Scientist: How does a small protein cover exposed hydrophobic side chains on strands and helices while accommodating the charges around them? That is the problem posed by this bacterial ACT domain-containing protein.

The target sequence is MGSETTREPDHGPVRQFSIFVENKVGRLNELVQSLGSADVHIMALCLVDTTDSTIIRIVVDYPERAEAVLNEHNFAHDDVPVVAIELQSESQLKDVTSILLKAEINIHYVYPFLFRPNGRYGLVVRTEAQELAASVLATHGITVIGRGDIAR

The starting minibinder is GAIIMTKEEYDRYVANHRLAFDVMKEYLAQYPDDEEDADERAEKNFKFFLEVLQVLEDNGQLIVIQ

Colleague: All structures and outcomes here come from computation, not measurement. Each step makes replacements in the best binder so far, the reference, and is compared with it.

Scientist: Tighter or looser binding after p.Asn16Phe/p.Asn45Trp?

Colleague: Looser, by prediction. Binder Asn16 hydrogen-bonds to target Lys24 and Asp49, and binder Asn45 to the target's Leu114 backbone. Bulky aromatics probably cannot reproduce those bonds, but the variant has no reliable pose, and neither replacement can be blamed alone.

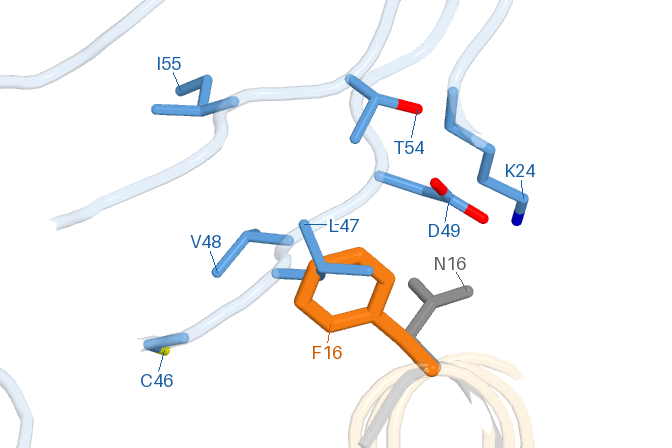
Overlaid on the reference pose, p.Asn16Phe appears near target Lys24 and Asp49, with the old side chain gray, the new orange and target residues blue. The close-ups each come from a single predicted structure, whose polar contacts are dashed; the discussion ignores those that don't recur across predictions.

Scientist: I only have budget for improved binding. Does p.Ala20Tyr qualify?

Colleague: It doesn't; predicted binding goes down. Ala20, in the binder's first helix, rests against target Leu45 and Leu47. Tyrosine may be too large there, though its placement is uncertain.

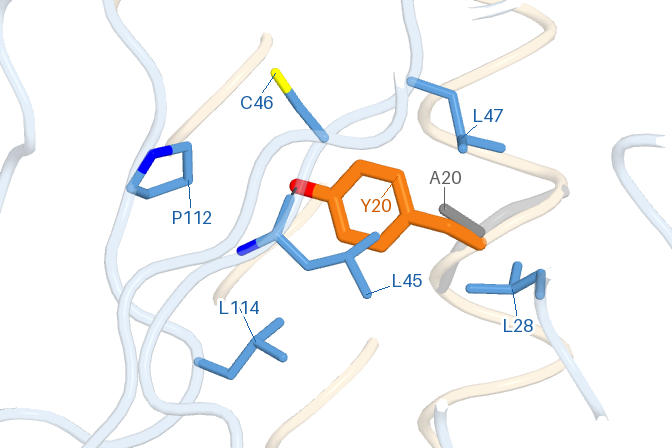
Binder p.Ala20Tyr is shown with target Leu45 and Leu47.

Scientist: Does p.Tyr31Thr raise, lower or preserve binding?

Colleague: It lowers predicted binding. The binder's loop residue Tyr31 leans on target His41. Threonine may be too short to reach, but no dependable complex emerges to confirm that.

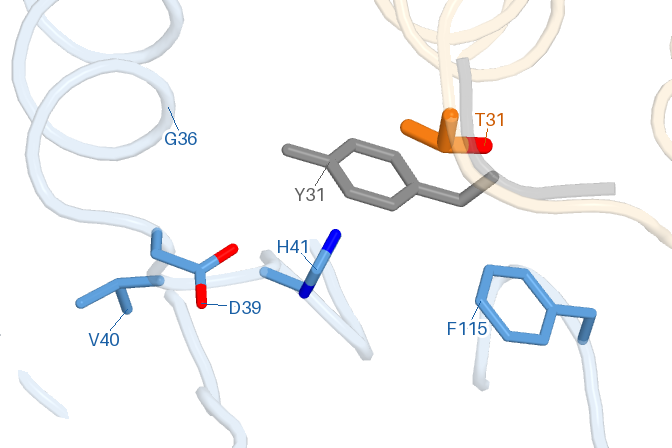
Binder p.Tyr31Thr appears with target His41 and Phe115.

Scientist: Would the binder hold on more firmly with p.Phe48Leu?

Colleague: No, less firmly, as modelled. From the binder's second helix, Phe48 touches target Leu87, Pro112, Tyr121 and Leu123. Leucine's contacts are unresolved, but hydrophobicity alone seems insufficient here.

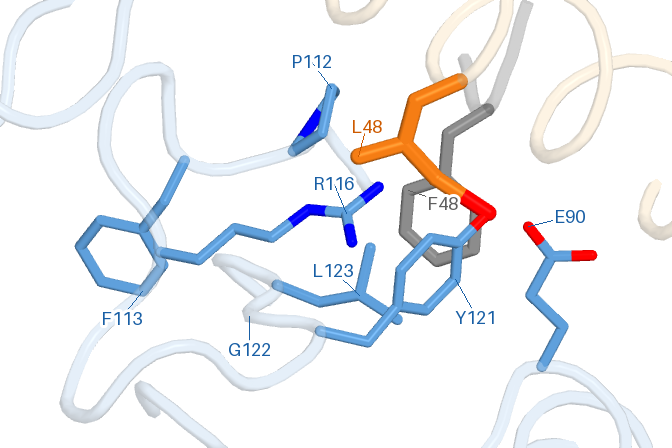
Binder p.Phe48Leu is drawn with target Pro112, Tyr121 and Leu123.

Scientist: Tighter or looser after p.Lys44Glu/p.Phe48Ile?

Colleague: Looser is the prediction. Binder Lys44 lies near target Arg116, so glutamate could relieve repulsion, but losing the binder's Phe48 ring may outweigh that. With paired replacements and no trustworthy pose, this remains inference.

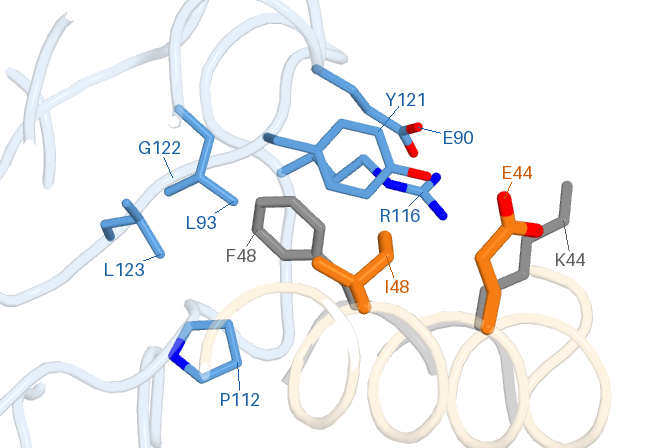
Binder p.Lys44Glu/p.Phe48Ile is overlaid on the reference pose beside target Arg116 and Tyr121.

Scientist: Does p.Asn16Val/p.Phe48Trp earn a place in my budget?

Colleague: No; computed binding falls, and the binder cannot be placed with confidence. Valine lacks the hydrogen-bonding amide of binder Asn16, while tryptophan may overfill the space Phe48 occupies. Either could be responsible.

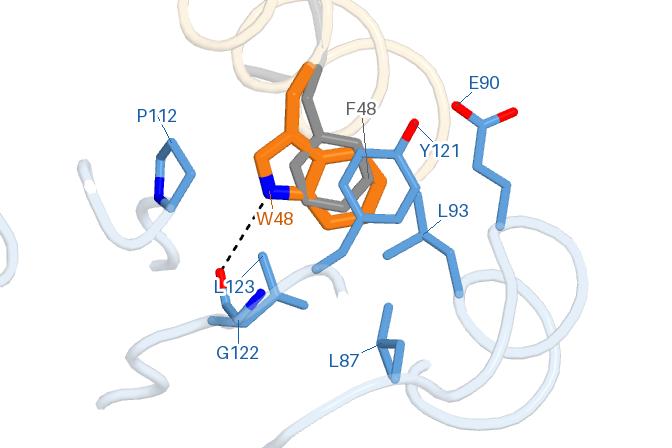
Binder p.Phe48Trp is shown with target Leu87, Pro112 and Tyr121.

Scientist: What does p.Arg12Glu do to binding?

Colleague: Lowers it, in the prediction. Arg12, on the binder's first helix, sits near the like-charged target Lys24 but forms a salt bridge with target Asp49. Glutamate would presumably turn that bridge into repulsion, although its geometry is unsettled.

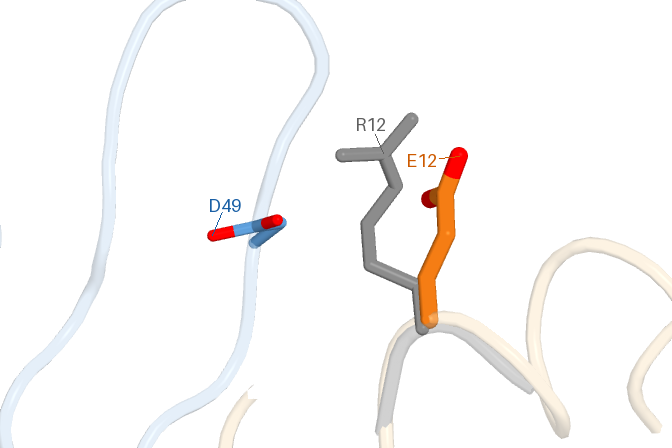
Binder p.Arg12Glu is overlaid on the reference pose beside target Asp49.

Scientist: Would p.Glu36Asp give a firmer hold?

Colleague: No, a weaker one is expected. The binder's loop residue Glu36 pairs with target Arg116. Aspartate keeps the charge but is one carbon shorter, so reach may matter; the modelled complex is too uncertain to tell.

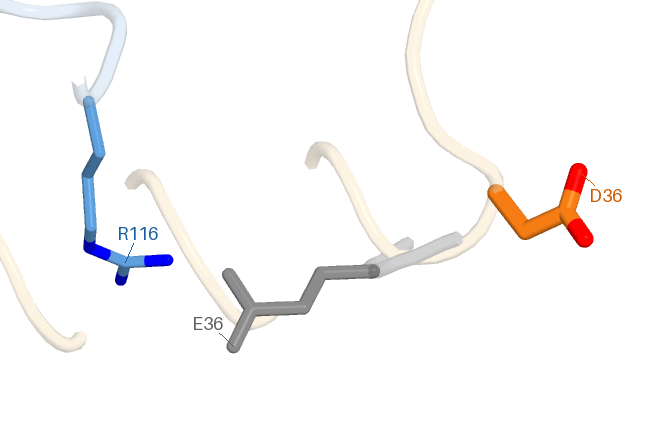
Binder p.Glu36Asp is overlaid on the reference pose beside target Arg116.

Scientist: Tighter or looser with p.Asn16Leu/p.Ala20Trp?

Colleague: Looser, as computed, with no convincing arrangement. Leucine cannot make binder Asn16's hydrogen bonds, and tryptophan plausibly crowds target Leu45 and Leu47, as tyrosine may have. Their effects aren't separated.

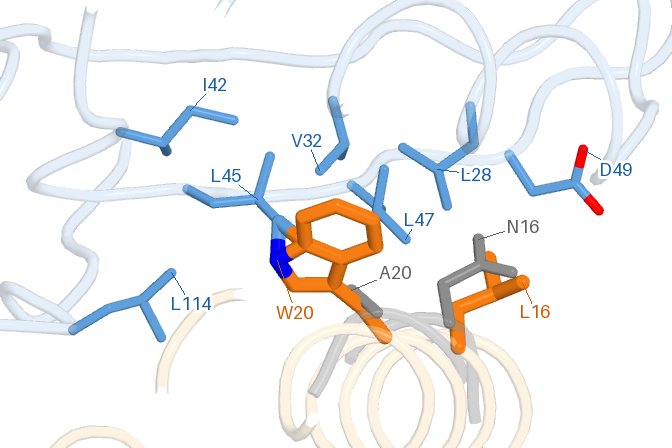
Binder p.Asn16Leu/p.Ala20Trp appears with target Leu45, Leu47 and Asp49.

Scientist: Does p.Ile3Thr/p.Lys44Met qualify as an improvement?

Colleague: It doesn't; predicted binding drops. Ile3, on a binder strand, lies against target Ile107 and His108. Polar threonine may cost more there than methionine gains by removing a positive charge near target Arg116, but the new contacts are unknown. The starting design remains the reference.

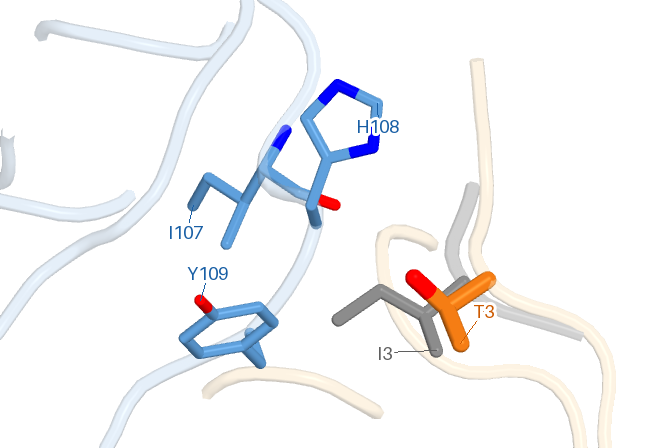
Binder p.Ile3Thr is overlaid on the reference pose beside target Ile107 and His108.

Scientist: Does p.Glu51Arg raise, lower or preserve binding?

Colleague: It raises predicted binding greatly and becomes the reference. Glu51, on the binder's second helix, sits near target Glu90, so relief of repulsion is a likely reason, although arginine has its own like-charged neighbor in target Lys94.

Binder Phe48 now touches target Glu90, and binder Lys44 meets target Tyr121 and hydrogen-bonds to the Gly119 backbone. Binder Tyr27 loses its packing against target Ile42.

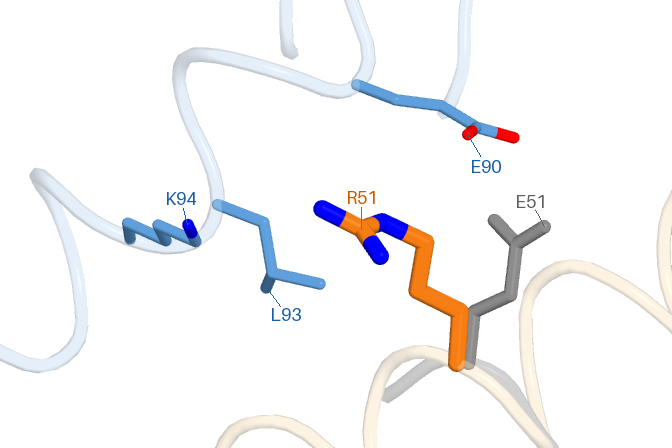
Binder p.Glu51Arg is shown with target Glu90, Leu93 and Lys94.

Scientist: Would adding p.Tyr27Trp make it hold more firmly?

Colleague: No, less firmly, by prediction. Tyr27, on the binder's first helix, contacts target Val32; tryptophan also reaches His41 and Ile42. Binder Lys44 loses its bond to target Gly119, but the contacts don't clearly explain the decline.

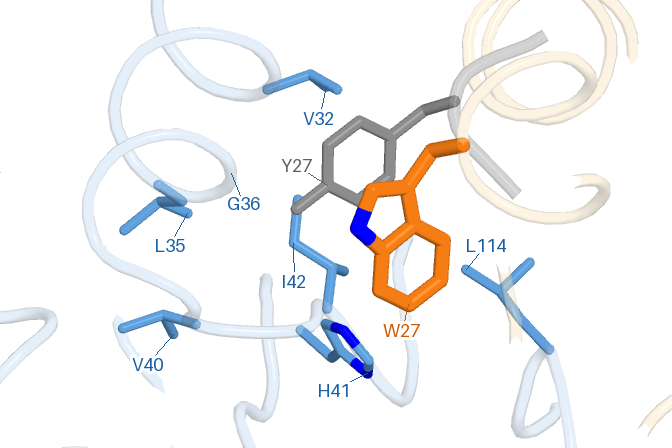
Binder p.Tyr27Trp appears with target Val32, His41 and Ile42.

Scientist: Tighter or looser after p.Asn16His/p.Phe21Met?

Colleague: Far looser, as modelled. Histidine touches target Leu47 and Asp49 without asparagine's hydrogen bonds, while methionine keeps phenylalanine's contact with target Leu114. The binder shifts, and its Arg12, Met24 and Arg41 lose packing against target Asp49, Ile42 and Phe115, respectively.

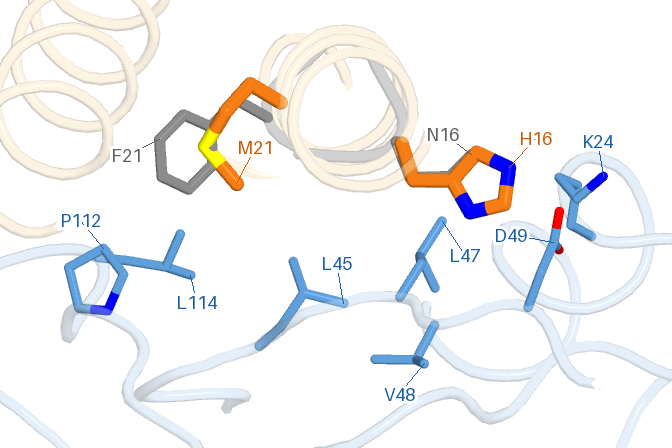
Binder p.Asn16His/p.Phe21Met is drawn with target Lys24, Asp49 and Leu114.

Scientist: Is p.His17Tyr/p.Phe21Met worth my budget?

Colleague: It is; predicted binding goes up, and both first-helix replacements join the reference. Binder His17 touches target Pro112, tyrosine adds Cys46, and methionine still meets target Leu114. Binder Tyr27 gains target Ile42 and Phe115, and binder Glu36 regains its Arg116 salt bridge. Binder Ala20 and Met24 lose target Leu45 and Leu114, respectively, and the bond to target Gly119 goes.

Neither replacement earns sole credit, but since methionine appears in both pairs, binder His16 probably explains the previous decline.

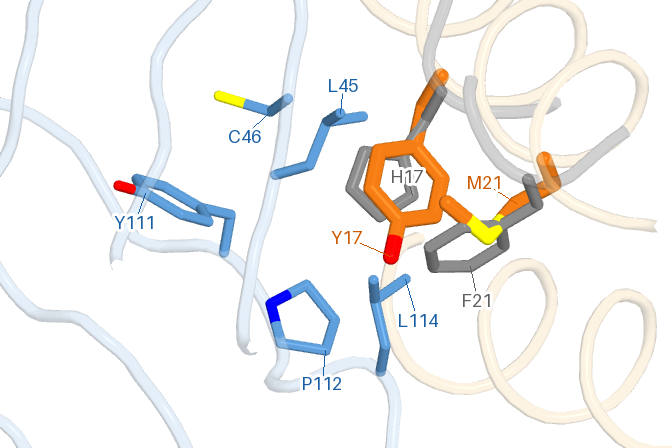
Binder p.His17Tyr/p.Phe21Met is shown with target Cys46, Pro112 and Leu114.

Scientist: Does p.Leu28Met raise, lower or preserve binding?

Colleague: It roughly preserves predicted binding, so the reference stays. Leu28, on the binder's first helix, contacts target Phe115. Methionine also reaches Leu114, but the two hydrophobic side chains seem to serve similarly.

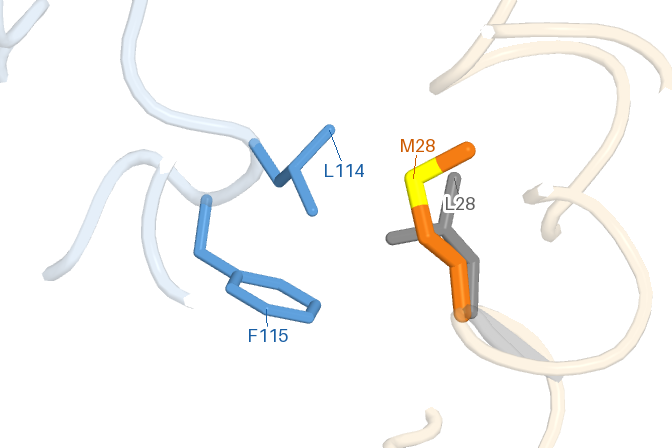
Binder p.Leu28Met appears with target Leu114 and Phe115.

Scientist: Would p.Gln61Leu strengthen the hold?

Colleague: No, the computed hold is about as firm, so it isn't kept. The binder's loop residue Gln61 touches target Thr97 and Leu101 and hydrogen-bonds to the Thr97 backbone. Leucine trades that bond for contact with target Ile107, while the binder's second helix gains some packing and loses some. These changes may cancel.

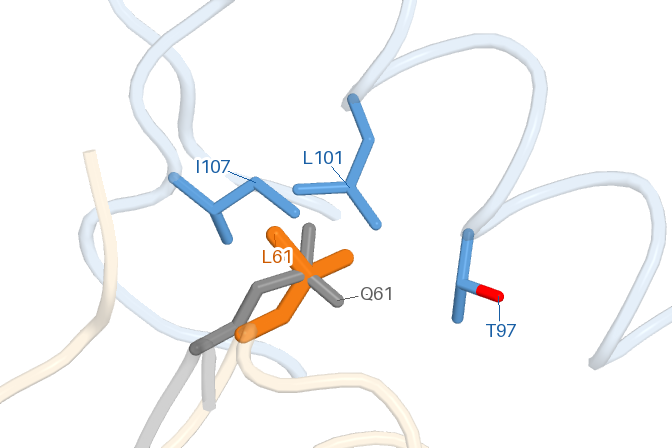
Binder p.Gln61Leu is drawn with target Thr97, Leu101 and Ile107.

Scientist: Which design ranks best overall?

Colleague: The one carrying p.His17Tyr/p.Phe21Met/p.Glu51Arg, predicted to bind far better than the start.

Its sequence is GAIIMTKEEYDRYVANYRLAMDVMKEYLAQYPDDEEDADERAEKNFKFFLRVLQVLEDNGQLIVIQ

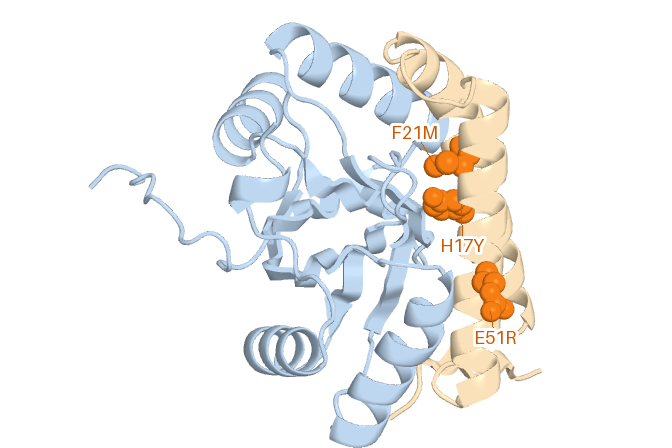
The final complex shows the target in pale blue and the binder in pale orange, with side chains that differ from the start as orange spheres.

Scientist: So what does this target want from a binder?

Colleague: The predictions favor hydrophobic packing held in place by polar contacts. On the binder, that means phenylalanine at 48 against target Pro112 and Tyr121, small alanine at 20 against target Leu47, and tyrosines at 27 and 31 near target Ile42 and His41. Binder Tyr17 and Met21 are favored together, while positions 28 and 61 tolerate the alternatives tried.

They also favor keeping binder Arg12 and Asn16 by target Asp49, Glu36 by target Arg116, and Asn45 on the target's Leu114 backbone, though the evidence for both asparagines comes from paired replacements. Arginine is strongly preferred to glutamate at binder position 51. The things to avoid, by these predictions, are that acid near target Glu90, bulk at binder position 20, reshaping Phe48, and giving up Asn16's hydrogen bonds.